The target was a HypC/HybG/HupF family hydrogenase formation chaperone from a Geodermatophilaceae bacterium.

Target sequence: MCLTVPGQILGLAPDSLGQVALVDVIGVSRRVNVGTLDDEQQVGPGDWILIHMGCALAKIDETEATRLLGSLTPGSHPGSSADPR

Starting minibinder sequence: SPREREVARRVRELHEEFARDARRELGDTPATREFISLIRELLEEALGNLDDVRWMAEFLRDRSAKKGEPEHKLIAKLAERVLEVLEQ

Folding the sequences together gives this model.
Amino acid sequence: MCLTVPGQILGLAPDSLGQVALVDVIGVSRRVNVGTLDDEQQVGPGDWILIHMGCALAKIDETEATRLLGSLTPGSHPGSSADPR
Amino acid sequence: SPREREVARRVRELHEEFARDARRELGDTPATREFISLIRELLEEALGNLDDVRWMAEFLRDRSAKKGEPEHKLIAKLAERVLEVLEQ
């Protein structure tokens, strides 16, 4: 059983033919295939994506990512980019 | 299951062919090796379940078939061949 989960891009792998991003998935860094995104959906560090089976399905905004994370991990804090300064 | 093992064996053979084609067509560079490695990891994650293998192959085919770059043509070919294995 595989989940569809949001992840936040940490960076693109420059030596991957545009295929690989390093993505934070609920606190775990994972390699994700971003070559599967439509050409119109350019992504970079800080952007959110939906991930299924190691592949990016779509770019999503932070509001949707937060809503999805709240539904996946009851009691967890929202996945906003709030840096406690 | 015996069918899951047979599919896994055939899919791994197809990935070996994909890897050879990628090195030949894209050059045997660190970028090409990273690309080959990523695709292997995606397939290996799916190989525990035939429904997952089908989803992965259909997804890769559908997302790669409309793109013109050589790396995407290689993925589409691999995906189509994996789907053929599942339909045997």

All structures and binding outcomes described here were computed, and none was measured.

## Leucine 38 to valine and glutamate 45 to arginine

Changing leucine 38 to valine and glutamate 45 to arginine, both in binder helix 2, brought a large predicted loss in binding. Leu38 had rested against target Gln19, Val20 and Asn33. The shorter valine no longer reached Gln19, and binder His72 lost its contact with target Gly35. Position 45 only grazed target Met53 and Gly54 with either side chain. Thinner packing may have contributed, but its effect could not be separated from the charge reversal. The starting design remained the parent.

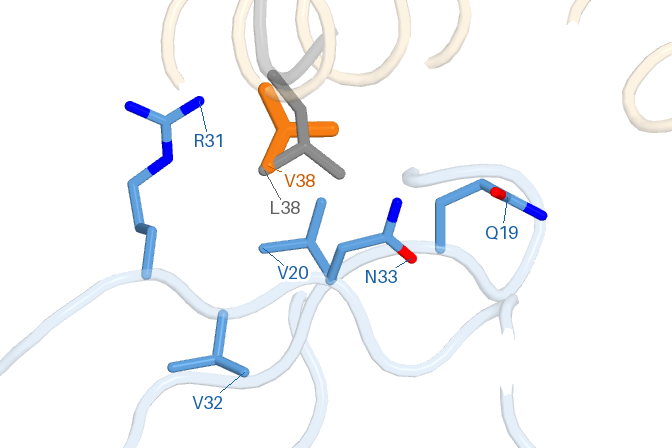
Leucine 38 to valine near target Gln19, Val20 and Asn33, with the old side chain in gray, the new one in orange and target residues in blue. Throughout, dashed lines are the polar contacts of just the one model drawn; the text follows the consensus of the predictions, so the two can differ.

## Glutamate 34 to valine and isoleucine 39 to tryptophan

With glutamate 34 changed to valine and isoleucine 39 to tryptophan in helix 2, predicted binding was far worse. Valine gave up the salt bridge from Glu34 to target Arg31 and most of the packing against target Ser16 and Val20. Trp39 lay against target Asn33 and Cys55, where isoleucine had only brushed Asn33, but binder Leu42 lost contact with both and binder Met56 with Cys55. The missing charge pair, crowding by the large ring, or both could have been responsible.

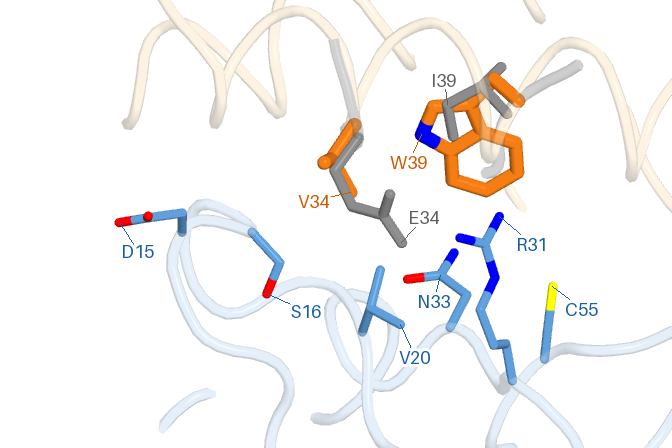
Glutamate 34 to valine and isoleucine 39 to tryptophan, with target Ser16, Val20, Arg31, Asn33 and Cys55.

## Alanine 46 to glycine and arginine 63 to asparagine

The variant carrying alanine 46 to glycine and arginine 63 to asparagine was modelled as a far worse binder than the parent, and could not be placed reliably on the target. In the parent, Ala46 in helix 2 lightly touched target Met53, while Arg63 in helix 3 hydrogen bonded to the backbone of target Thr36 and Leu57. Asparagine was probably too short to make those bonds, and glycine may also have loosened its helix.

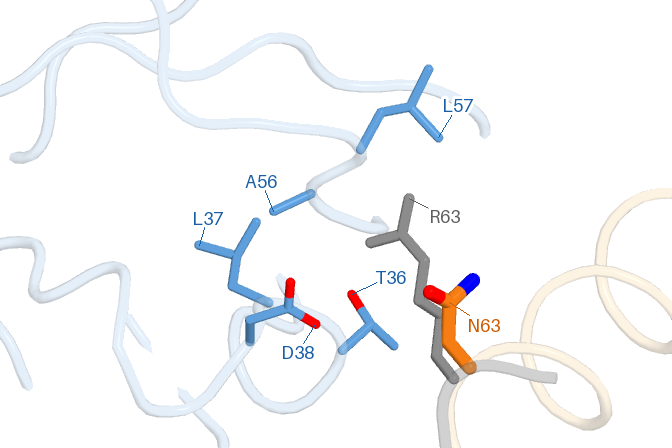
Arginine 63 to asparagine, with target Thr36, Asp38 and Leu57.

## Alanine 46 to glutamate and arginine 63 to glutamate

Alanine 46 to glutamate and arginine 63 to glutamate were evaluated together, and the prediction was strongly unfavorable. No dependable binding geometry emerged. A charged glutamate side chain cannot donate hydrogen bonds to backbone carbonyls as arginine does, and here it might also have been repelled by nearby target Asp38. The share of binder position 46 in the loss again stayed unknown.

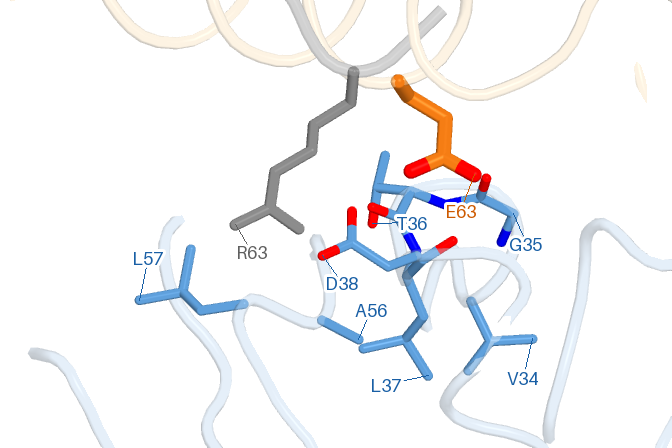
Arginine 63 to glutamate, laid onto the parent's pose beside target Thr36, Asp38 and Leu57.

## Arginine 63 to serine

Changing arginine 63 to serine alone made the binder far weaker in the prediction, with no clear docking position. This variant isolated position 63 and showed that replacing the arginine could cause a large loss without any change at Ala46. Its long side chain probably acted as an anchor, packing against target Thr36 while linking two separate stretches of target backbone.

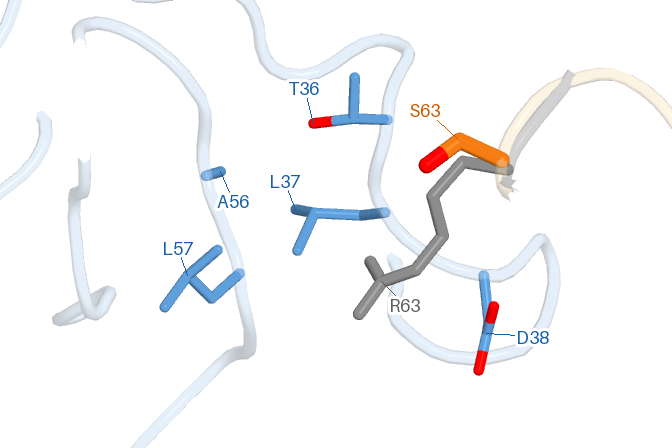
Arginine 63 to serine, superimposed on the parent's pose with target Thr36, Leu37 and Leu57.

## Glycine 68 to proline

Changing glycine 68 to proline made essentially no difference to predicted complex formation. This binder loop position had no consistent contact with the target before or after. The loop apparently tolerated the more rigid residue but gained nothing from it, and the parent was kept.

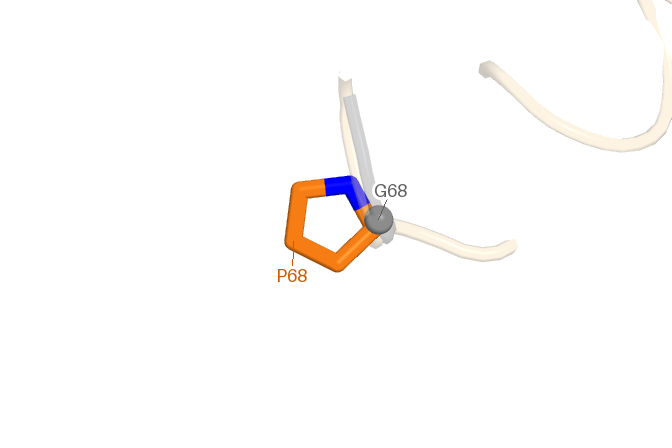
Glycine 68 to proline, with no target residue close enough to be drawn.

## Leucine 60 to phenylalanine and alanine 65 to arginine

With leucine 60 changed to phenylalanine and alanine 65 to arginine in helix 3, predicted binding was better. Leu60 had only skimmed target Asn33, Thr36 and Cys55, whereas the phenyl ring settled against Thr36 and Cys55. Position 65 made no lasting target contact in either form. Elsewhere, binder Glu45 gained a salt bridge with target Arg30, while binder Leu42 lost its contacts with target Asn33 and Cys55, and binder Met56 its contact with Cys55.

The larger ring plausibly filled space that leucine had left open, although neither substitution was tested alone. Both were carried forward in the new parent.

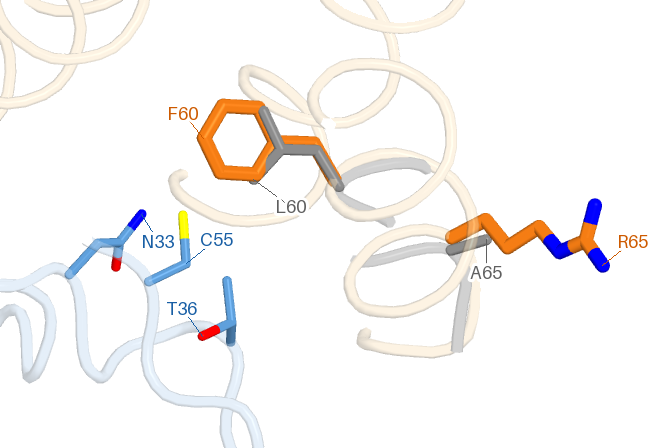
Leucine 60 to phenylalanine and alanine 65 to arginine, with target Asn33, Thr36 and Cys55.

## Leucine 42 to serine

The leucine 42 to serine variant looked like a worse binder than the parent in the prediction. Leu42 in helix 2 had sat against target Gly54, while serine made only glancing contact with target Asn33, Met53 and Cys55. Neighboring contacts shifted: binder Ser37 and Leu38 let go of target Arg31, binder Glu34 gained a backbone hydrogen bond with it, and Leu38 and Glu45 picked up target Gln19 and Met53, respectively. Serine was probably too small to engage this patch.

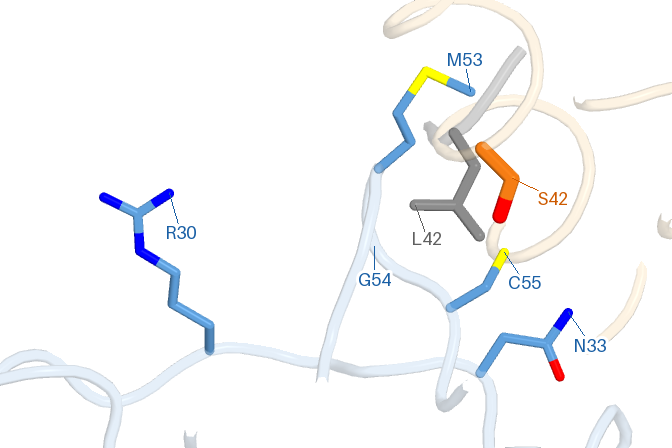
Leucine 42 to serine, with target Asn33, Met53, Gly54 and Cys55.

## Tryptophan 55 to threonine and phenylalanine 60 to leucine

For tryptophan 55 to threonine with phenylalanine 60 to leucine, the computed effect on binding was strongly unfavorable. The variant had no reliable placement. In the parent's helix 3, Trp55 had covered target His52, Met53 and Leu57, a broad surface that threonine could hardly span. Because the starting design had docked with Leu60, losing the tryptophan was the likelier main cause, though this pair did not isolate it.

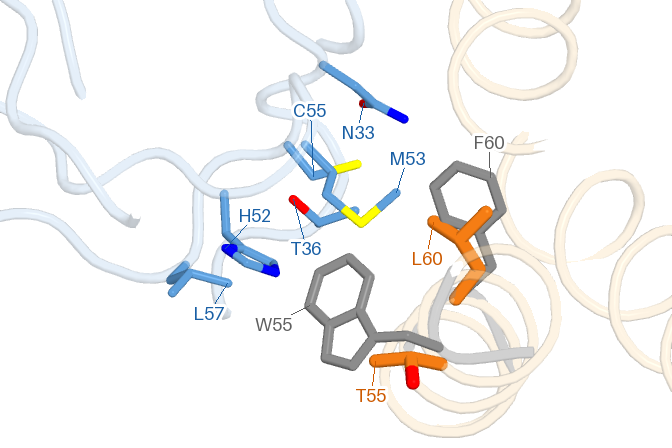
Tryptophan 55 to threonine and phenylalanine 60 to leucine, laid onto the parent's pose with target Thr36, His52, Met53, Cys55 and Leu57.

## Leucine 38 to phenylalanine and leucine 42 to asparagine

Changing leucine 38 to phenylalanine and leucine 42 to asparagine left predicted binding about the same. Phe38 kept the leucine's contacts with target Val20, Arg31, Val32 and Asn33 and added Gln19. Asn42 traded packing against target Gly54 for a hydrogen bond to Asn33. However, binder Glu34 lost contact with target Val20, binder Ser37 lost its bond to Arg31, and binder Glu69 came near the like charge of target Asp39. Gains and losses may have cancelled, and the parent stayed unchanged.

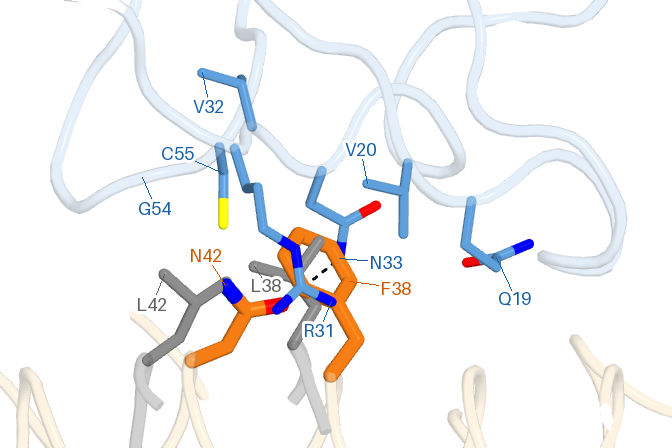
Leucine 38 to phenylalanine and leucine 42 to asparagine, with target Gln19, Val20, Arg31, Asn33 and Gly54.

## Leucine 26 to histidine and phenylalanine 59 to alanine

The predicted consequence of leucine 26 to histidine with phenylalanine 59 to alanine was a large loss, and the arrangement of the complex became uncertain. Leu26 in helix 1 had only brushed target Leu17, while Phe59 in helix 3 had pressed against target Thr36, Cys55 and Leu57. Removing that ring probably left a gap in the interface, although the more polar histidine could also have disturbed the binder's own packing.

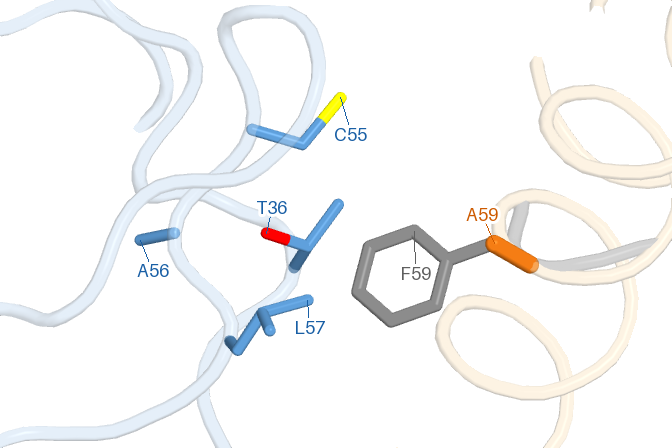
Phenylalanine 59 to alanine, superimposed on the parent's pose with target Thr36, Cys55 and Leu57.

## Alanine 31 to phenylalanine

With alanine 31 changed to phenylalanine, modelled binding was far worse, and no trustworthy docked structure resulted. The methyl group of Ala31 in helix 2 had fitted against Asp15 and Leu17 in a target loop. That close approach probably left no room for an aromatic ring.

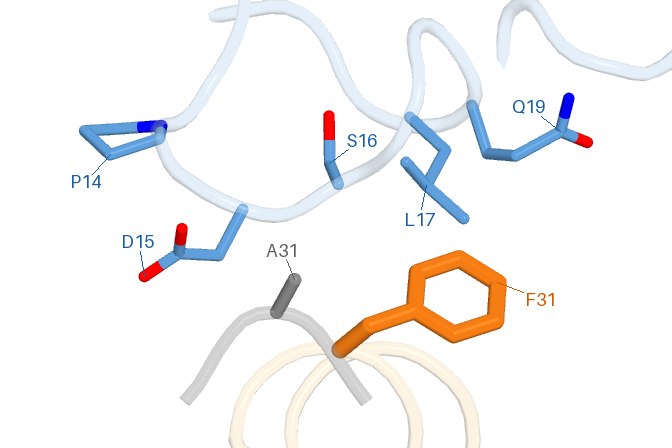
Alanine 31 to phenylalanine, with target Asp15, Ser16 and Leu17.

## Aspartate 52 to proline

The aspartate 52 to proline variant was predicted to be a far worse binder than the parent and found no settled position on the target. Asp52 in helix 3 had leaned on target Met53. Proline restricts the backbone and lacks an amide hydrogen, so it may have distorted this part of the helix as well as altering the contact.

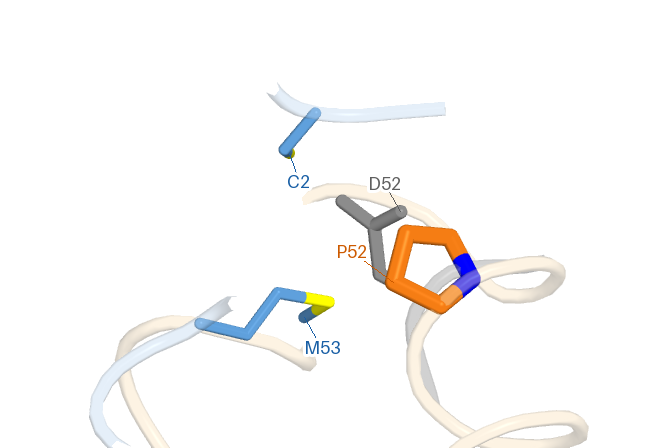
Aspartate 52 to proline, laid onto the parent's pose with target Cys2 and Met53.

## Serine 37 to asparagine and aspartate 52 to serine

Serine 37 to asparagine and aspartate 52 to serine were assessed together, and the predicted effect was unfavorable. Ser37 in helix 2 had hydrogen bonded to target Arg31, which asparagine scarcely reached. Ser52 preserved the packing against target Met53, but binder Glu45 lost its salt bridge with target Arg30. The lost polar contacts may have mattered, though the Ser37 bond had disappeared in an earlier variant without a net cost. Neither substitution could be singled out.

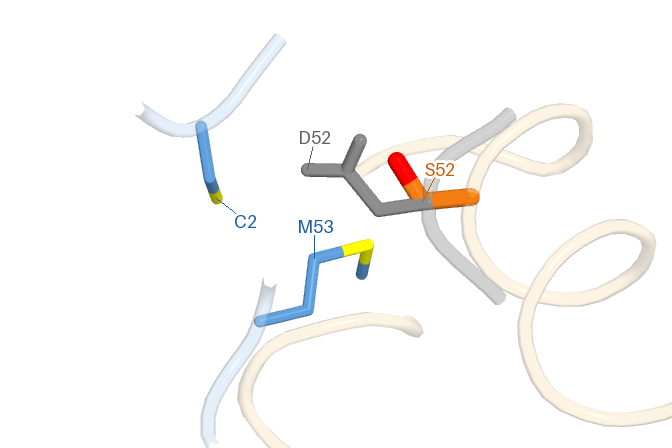
Aspartate 52 to serine, with target Cys2 and Met53.

## Aspartate 52 to phenylalanine

Changing aspartate 52 to phenylalanine made the design bind far worse in the prediction, leaving its placement unresolved. A hydrophobic ring might seem a natural partner for target Met53, but only the small, polar aspartate and serine had supported a defined complex. Phenylalanine was perhaps too bulky for this position.

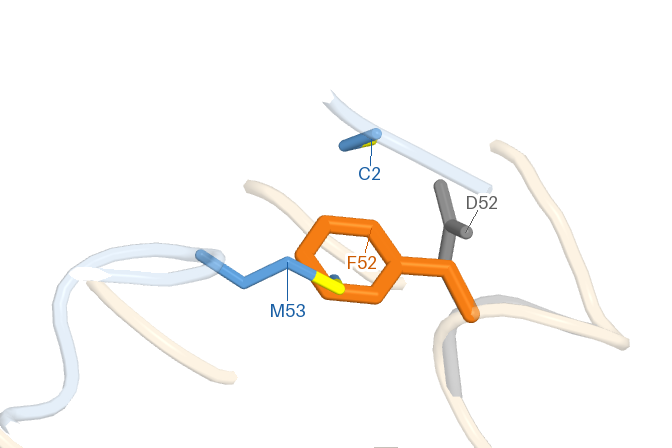
Aspartate 52 to phenylalanine, superimposed on the parent's pose with target Cys2 and Met53.

## Leucine 42 to asparagine

Leucine 42 to asparagine on its own brought a predicted gain in binding. Where leucine had rested against target Gly54, asparagine hydrogen bonded to target Asn33 and packed against Cys55. Binder Glu34, Leu38 and Glu45 gained contacts with target Ser16, Gln19 and Met53, respectively, while binder Ser37 and Leu38 lost theirs with target Arg31.

The amide seemed to offer both the reach that serine lacked and a hydrogen bond that leucine could not make. The result also suggested that Phe38 had offset this benefit in the earlier pair. This variant became the parent.

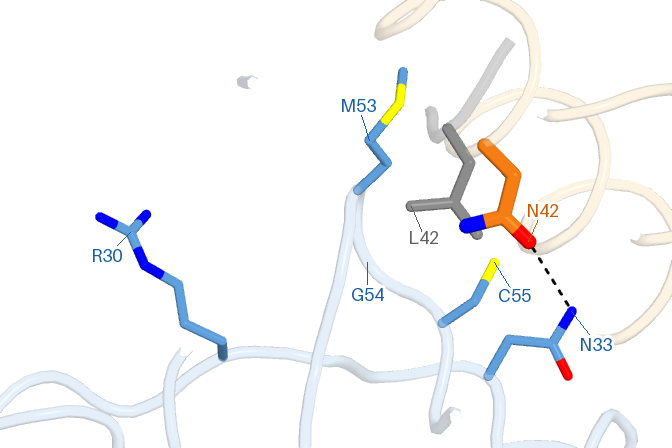
Leucine 42 to asparagine, with target Asn33, Met53, Gly54 and Cys55.

## Glutamate 45 to aspartate and tryptophan 55 to tyrosine

With glutamate 45 changed to aspartate and tryptophan 55 to tyrosine, predicted binding was worse. Both substitutions kept the general chemistry but made the side chain smaller. Asp45 only grazed target Met53, against which glutamate had packed, and Tyr55 held target His52 and Met53 but lost Leu57. Reduced coverage at either position could have explained the decline.

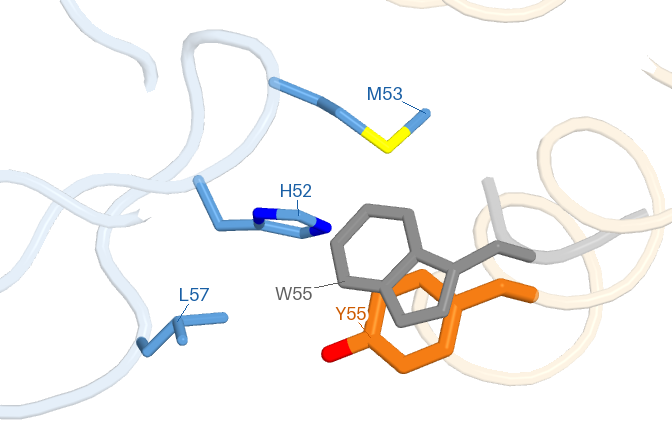
Tryptophan 55 to tyrosine, with target His52, Met53 and Leu57.

## Alanine 46 to tryptophan and lysine 66 to asparagine

The variant with alanine 46 to tryptophan and lysine 66 to asparagine was modelled as a worse binder than the parent. Trp46 packed against target Met53 and hydrogen bonded to its backbone, where alanine had made little contact. However, Asn66 in the binder loop lost the lysine's salt bridge with target Asp38, and binder Trp55 and Phe59 lost contact with target Met53 and Cys55, respectively. The new ring may have displaced useful packing, and the missing charge may also have counted.

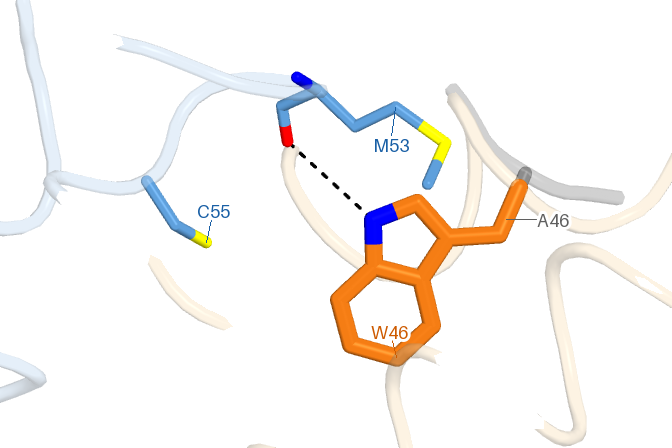
Alanine 46 to tryptophan, with target Met53 and Cys55.

## Final design and what the predictions favored

The best design carried leucine 42 to asparagine, leucine 60 to phenylalanine and alanine 65 to arginine. It was predicted to bind better than the starting design, with a confidently modelled interface.

Final sequence: SPREREVARRVRELHEEFARDARRELGDTPATREFISLIRENLEEALGNLDDVRWMAEFFRDRSRKKGEPEHKLIAKLAERVLEVLEQ

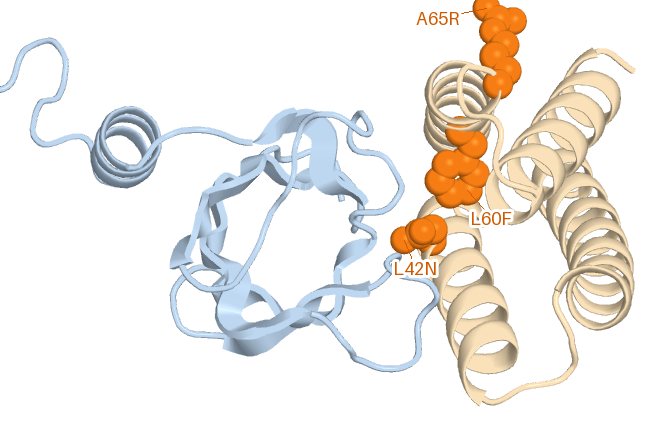
The whole final complex, with the target in pale blue, the binder in pale orange and the side chains that differ from the start as orange spheres.

The predictions favored an aromatic face on binder helix 3, where Trp55, Phe59 and Phe60, together with Met56, covered target Thr36, His52, Met53, Cys55 and Leu57. Beside it they favored arginine at position 63, a long hydrogen bond donor that reached the target backbone. On helix 2 they favored a small residue at 31, leucine at 38, and asparagine at 42 to pair with target Asn33. Complementary charges surrounded these contacts, although none was tested alone: binder Glu34 and Glu41 met target Arg31, and binder Lys66 and Lys67 met target Asp38 and Asp39.

The predictions most clearly disfavored replacing binder Arg63, placing phenylalanine at 31 or 52, proline at 52, or serine at 42. Paired substitutions that shrank Trp55 or Phe59, or introduced tryptophan at 39 or 46, also fared worse. Added bulk appeared useful only where there was room for it, and an asparagine with a hydrogen bond partner was favored over a leucine that made little contact.